Biochemist: The target is a Rieske domain-containing protein from Candidatus Marsarchaeota group 2: MLTWVRLCSLRELEDGKPKGFNVRGRDLVALRVGSMVYVCDRWCTHEQGDMGMGWVEGTVITCPDHGSQFDLAKGGKNVLGPDGEPAGSVADLHVFDVRVEGAEVNVDI

The starting binder is a nanobody: EVQLVESGGGLVQTGDSLRLSCAASGSTLGIAAAAWFRQAPGKQRELVARVDKDGSTRYADFAKVRFTISRDTAKQTVYLQMSSLRPEDTAVYYCAVLIAGTSYWGQGTQVTVSS

Backbone model:
Amino acid sequence: MLTWVRLCSLRELEDGKPKGFNVRGRDLVALRVGSMVYVCDRWCTHEQGDMGMGWVEGTVITCPDHGSQFDLAKGGKNVLGPDGEPAGSVADLHVFDVRVEGAEVNVDI
Amino acid sequence: EVQLVESGGGLVQTGDSLRLSCAASGSTLGIAAAAWFRQAPGKQRELVARVDKDGSTRYADFAKVRFTISRDTAKQTVYLQMSSLRPEDTAVYYCAVLIAGTSYWGQGTQVTVSS
Repeated sequence: MLTWVRLCSLRELEDGKPKGFNVRGRDLVALRVGSMVYVCDRWCTHEQGDMGMGWVEGTVITCPDHGSQFDLAKGGKNVLGPDGEPAGSVADLHVFDVRVEGAEVNVDI
Repeated sequence: EVQLVESGGGLVQTGDSLRLSCAASGSTLGIAAAAWFRQAPGKQRELVARVDKDGSTRYADFAKVRFTISRDTAKQTVYLQMSSLRPEDTAVYYCAVLIAGTSYWGQGTQVTVSS
């Protein structure tokens, strides 16, 4: 049984600026890049760094703690591990399905 | 609006030191964190070091012994002191700052370390 949950208004998301949310007890981060909206888990898969405070370059978000990098456009794939370790050194960041309907951003949790 | 101007890169020899500088301007909001990243040819841009508003620092393992990040809040300037440089440190070094959750990036400064 799948239920789409409202995350936010589209106007709450500035391009390139990650924003944290808590929805149904789950901590999420949304990132708007151009016409696309990505939603992922807030906490880095390495040691739970806050991805909402991460560095953003395009669709790649870098964890503020140890520099693990995840490409949200590639399903959250770990493209660089902590402290420069190779890609795949930590688990991928979970990315959720997103629908933008009118001015509303919905996520499938 | 926000501008980052990097300086201090260049061509040096193995064992040399360099100090990179990054001057930030164009914002009335405080810098929450500042960092240096680097990108070698064919590689992902990787975090080298960061310094938070409270002065706390974090380093990648390859940088912990040889590099020091610092900031001068009054001048809105971020530094990276690099010592004992090696050819594998050859990269474009980028300054980055977080202001109100937004990442701002400098244009990069080339560091080339010859053997």

How does it sit?

Structural biologist: A prediction model supplies every structure and outcome here; nothing is measured. Numbering runs sequentially along each chain, without an antibody scheme.

The target's W55, on a strand, is surrounded by the binder's A33 and A35 in CDR1, A96 and L98 in CDR3, and framework residues F37 and W105. The binder's S103 and W105 hydrogen-bond to the target's V56 backbone, and its R45 forms a salt bridge with the target's E57. In CDR2, R50 and R58 meet the target's loop from P64 to H66.

Biochemist: The first mutant combines A34K and S103G. What's the effect on binding?

Structural biologist: A34 grazes the target's W55, while S103 makes that bond to V56. Negative, and heavily so: the prediction finds no reliable pose. Glycine removes a hydroxyl and lysine adds bulk and charge, so either could be responsible.

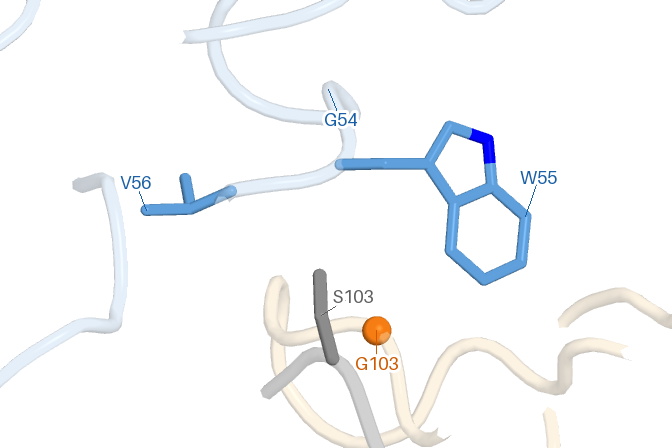
S103G beside the target's G54, W55 and V56, with the old side chain gray, the new one orange and target residues blue. Dashes in these pictures mark polar contacts in a single prediction; a bond that most other predictions lack is treated as absent in the text.

Biochemist: Should L98I with S103T go into affinity maturation?

Structural biologist: L98 rests against the target's W55, near S103's bond to V56. No; the pair seems to undermine predicted binding badly, leaving no convincing complex. Both edits add branching close to the backbone, which might crowd this patch, but I can't separate them.

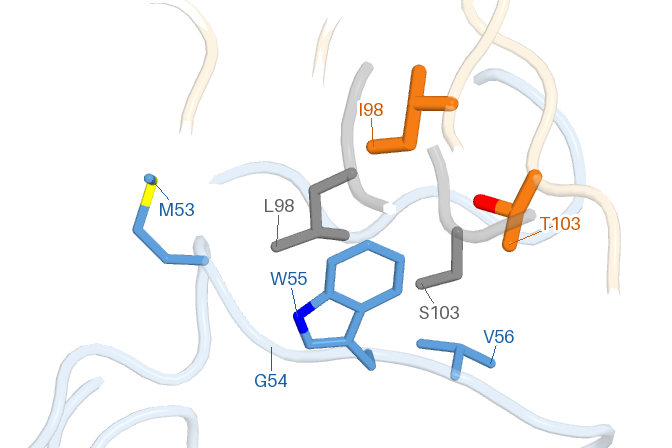
L98I and S103T near the target's M53 through V56.

Biochemist: Would I regret ordering R58N?

Structural biologist: R58 lies against the target's D65 and H66, hydrogen-bonding to the backbone of D65 and to H66. Probably; predicted binding gets far worse, and the placement becomes uncertain. Asparagine may lack the reach and positive charge that suit this acidic region.

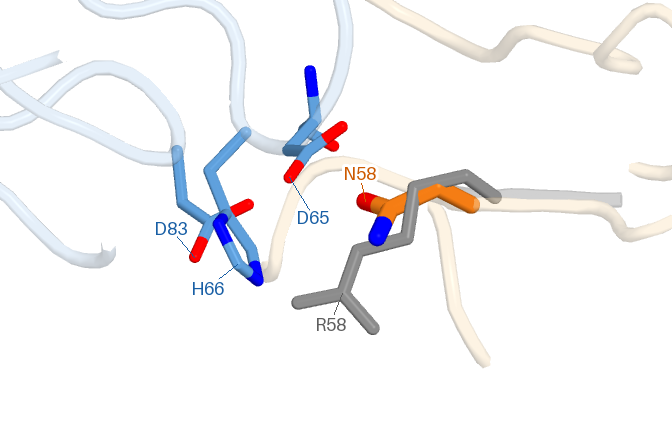
R58N overlaid on the earlier pose, with the target's D65, H66 and D83.

Biochemist: Any binding penalty from R58K with G101R?

Structural biologist: R58 holds that same loop, and G101, in CDR3, just brushes the target's K17 and P18. Yes, a large predicted penalty, with no trustworthy pose. Lysine keeps the charge but not arginine's hydrogen-bonding geometry, while arginine at 101 could repel K17. Either might matter.

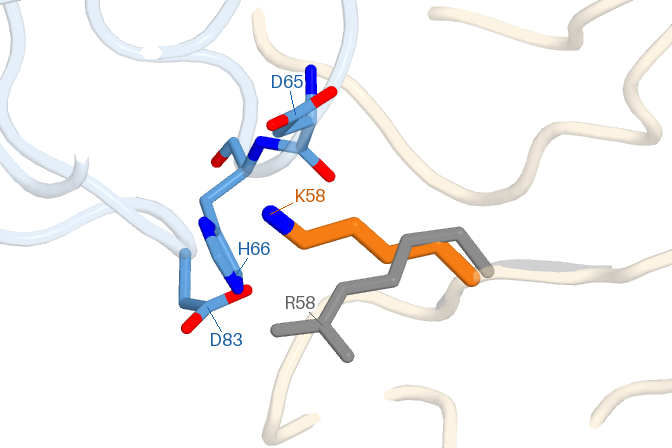
R58K overlaid on the earlier pose, with the target's D65, H66 and D83.

Biochemist: Does S103R alone weaken the interaction?

Structural biologist: That replaces the serine bonded to the target's V56. Yes, the predicted interaction weakens sharply, and no clear pose emerges. Arginine is probably too long to make such a close backbone contact.

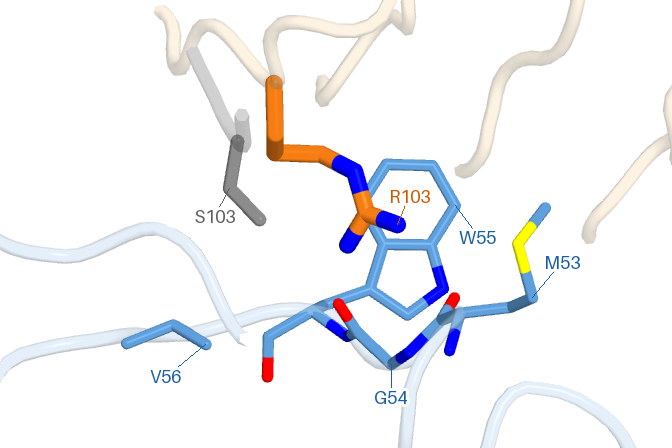
S103R overlaid on the earlier pose, with the target's M53 through V56.

Biochemist: What's your verdict on R58Y with V97D?

Structural biologist: R58 engages the target's D65 and H66; V97, in CDR3, hardly reaches its W55. Negative, by a wide predicted margin, with no dependable pose. Tyrosine gives up the charge, and aspartate may unsettle a hydrophobic position at the base of CDR3.

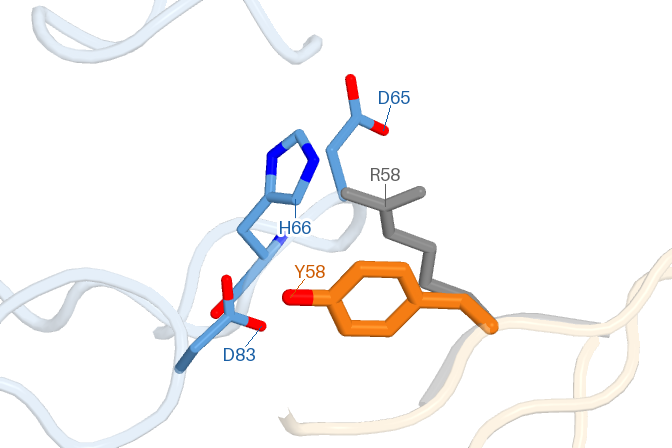
R58Y overlaid on the earlier pose, with the target's D65, H66 and D83.

Biochemist: Does A100S belong in the maturation round?

Structural biologist: A100, in CDR3, makes a backbone hydrogen bond with the target's K17. Yes; it seems to boost predicted binding, and this becomes the best design so far. Serine keeps the same bond, so the contacts don't explain the gain.

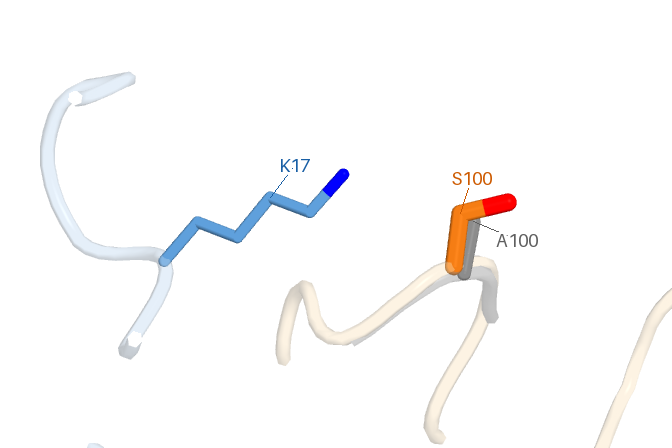
A100S beside the target's K17.

Biochemist: On that new background, is G101R an order I'd regret?

Structural biologist: G101 only skims the target's K17 and P18. Probably; binding is predicted to get much worse, without a credible pose. The loop may need glycine's flexibility, or arginine may sit poorly near the target's lysines. Since this edit is harmful alone, the earlier pair tells us little about R58K.

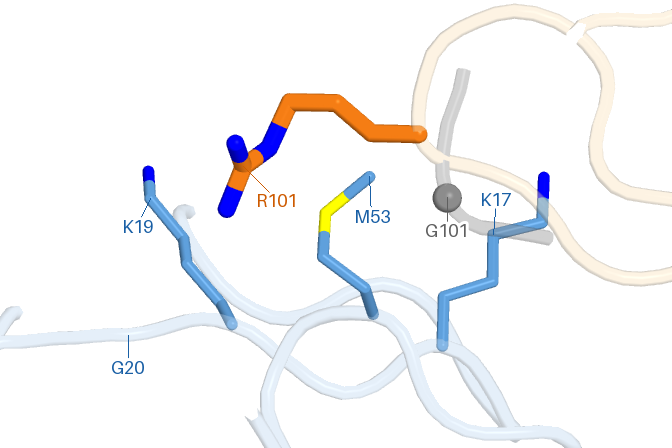
G101R near the target's K17, K19, G20 and M53.

Biochemist: Is there a penalty for S103R now that S100 is present?

Structural biologist: S103 still bonds to the target's V56 backbone. Yes, a steep predicted penalty, and again no settled pose. Serine at 100 apparently does nothing to accommodate arginine here.

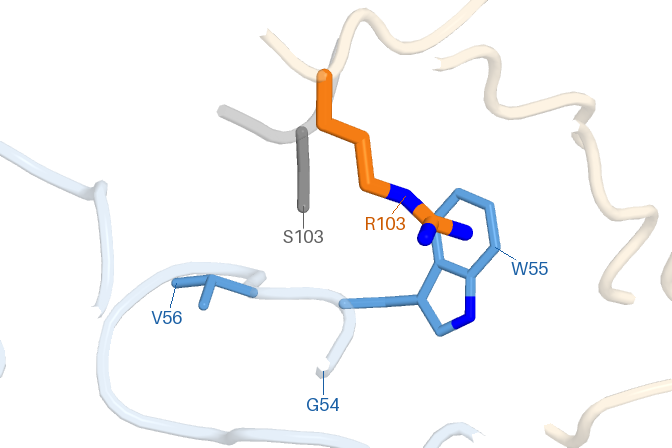
S103R overlaid on the earlier pose, with the target's G54, W55 and V56.

Biochemist: Does S103M weaken the interaction?

Structural biologist: It removes the same hydroxyl beside the target's V56. Yes, the modelled interaction weakens greatly, and the binder can't be placed reliably. Methionine is uncharged, so length or the missing hydroxyl looks a better explanation at this position than charge alone.

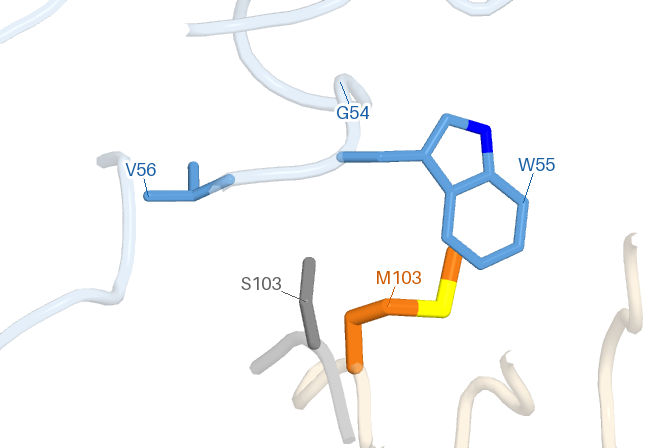
S103M overlaid on the earlier pose, with the target's G54, W55 and V56.

Biochemist: And V97I with L98Y?

Structural biologist: V97 is at the fringe of the target's W55, and L98 sits against it. Negative, strongly, with no convincing predicted complex. Tyrosine may be too bulky beside the tryptophan, though isoleucine could contribute.

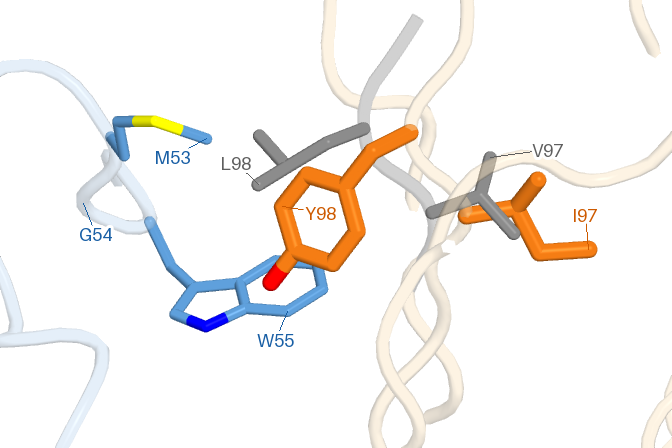
V97I and L98Y overlaid on the earlier pose, with the target's M53, G54 and W55.

Biochemist: Should L98Q go forward into maturation?

Structural biologist: Leucine there offers only nonpolar contact with the target's W55. Yes; it seems to boost predicted binding greatly, making the best design so far, with S100 retained. Glutamine still lies against W55 and adds hydrogen bonds to the backbone of the target's M53 and G54. Its amide likely satisfies polar groups that leucine cannot.

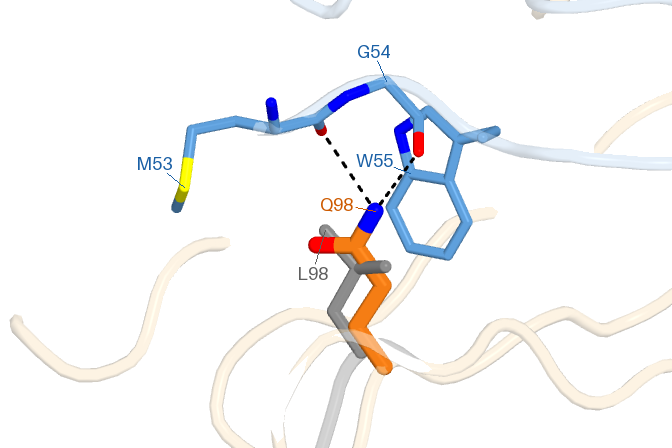
L98Q beside the target's M53, G54 and W55.

Biochemist: Would I regret ordering Q98F with T102S?

Structural biologist: Q98 makes those backbone bonds and touches W55; T102, in CDR3, lightly contacts the target's E14 and K17. Probably; predicted binding falls a long way, leaving no reliable pose. Phenylalanine can't supply glutamine's bonds, which makes it my suspect, but T102S isn't cleared.

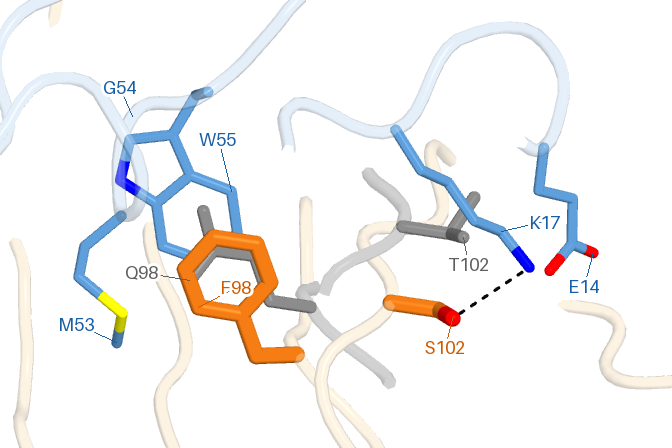
Q98F and T102S with the target's E14, K17, M53, G54 and W55.

Biochemist: Any penalty from T102I with S103T?

Structural biologist: T102 sits at the edge of the target's E14 and K17, while S103 now both bonds to and rests against its V56. None; it's a predicted bonus, and both edits join the best design so far. I102 nestles against E14 and K17, plausibly along their hydrocarbon portions, and T103 preserves both V56 contacts. Neither earns sole credit. Threonine is evidently acceptable here, so its earlier setback may reflect L98I or the different background.

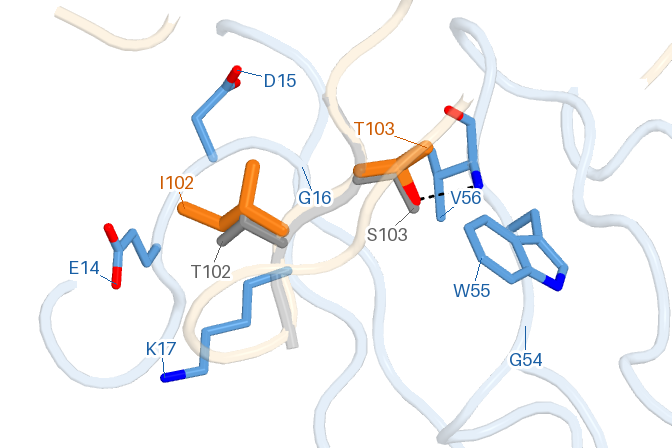
T102I and S103T with the target's E14 through K17 and G54 through V56.

Biochemist: Does the reversion S100A weaken the interaction?

Structural biologist: S100 bonds through the backbone to the target's K17. No, the predicted interaction is essentially unaffected. Alanine keeps that bond, suggesting the hydroxyl matters little in this background. The best design so far retains serine.

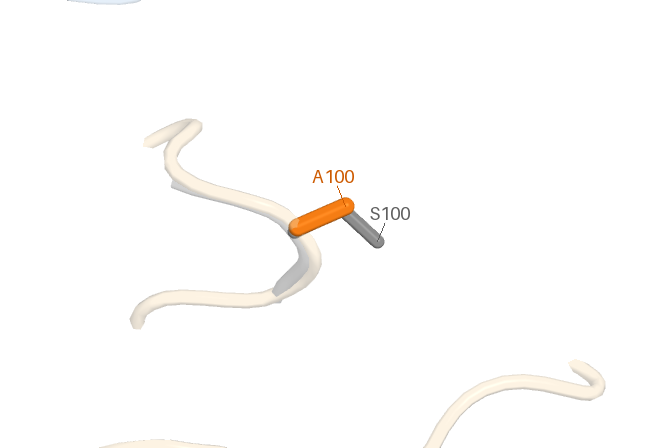
Close-up of S100A, with no target residue near enough to be drawn.

Biochemist: What does R50H do to binding?

Structural biologist: R50 leans on the target's P64 and hydrogen-bonds to its backbone. Neutral, by prediction. Histidine keeps the bond but loses the packing, and the binder's Q44 loses its hydrogen bond to the target's Q69. Those contacts may contribute little. R50 stays.

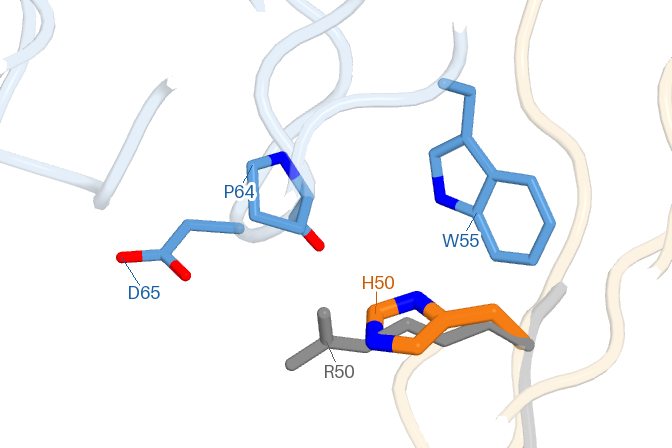
R50H with the target's W55, P64 and D65.

Biochemist: Which design comes out best overall?

Structural biologist: The one carrying L98Q, A100S, T102I and S103T, which has a confidently modelled interface and far better predicted binding than the start: EVQLVESGGGLVQTGDSLRLSCAASGSTLGIAAAAWFRQAPGKQRELVARVDKDGSTRYADFAKVRFTISRDTAKQTVYLQMSSLRPEDTAVYYCAVQISGITYWGQGTQVTVSS

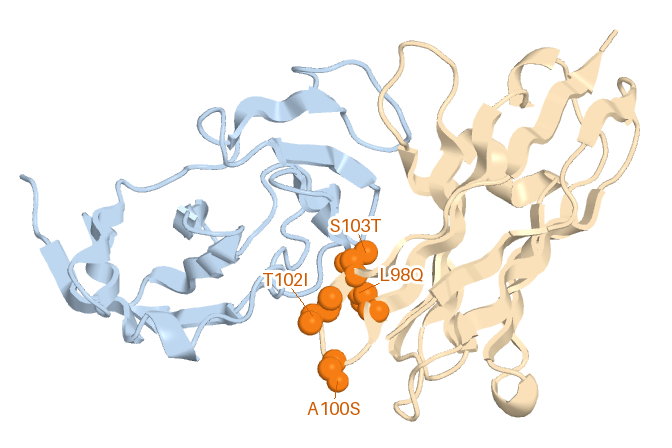
The whole final complex, with the target pale blue, the binder pale orange and side chains that differ from the start as orange spheres.

Biochemist: So what does this target want from a binder?

Structural biologist: The predictions favor surrounding the target's W55 with nonpolar side chains while hydrogen-bonding to the backbone nearby. On the binder, that means glutamine at 98 for M53 and G54, and a small hydroxyl-bearing residue at 103 for V56. Isoleucine at 102, paired with threonine at 103, suits the target's E14 and K17. The framework's F37, R45 and W105 keep contacts throughout, though no edit tests them.

They also favor keeping glycine at 101 and arginine at 58, although R58 ends up simply resting against the target's D65. Position 100 accepts alanine or serine, and 50 accepts arginine or histidine. They argue against long side chains at 103, arginine at 101 and asparagine at 58. Aromatics at 98 look unpromising too, though they appear only alongside other edits.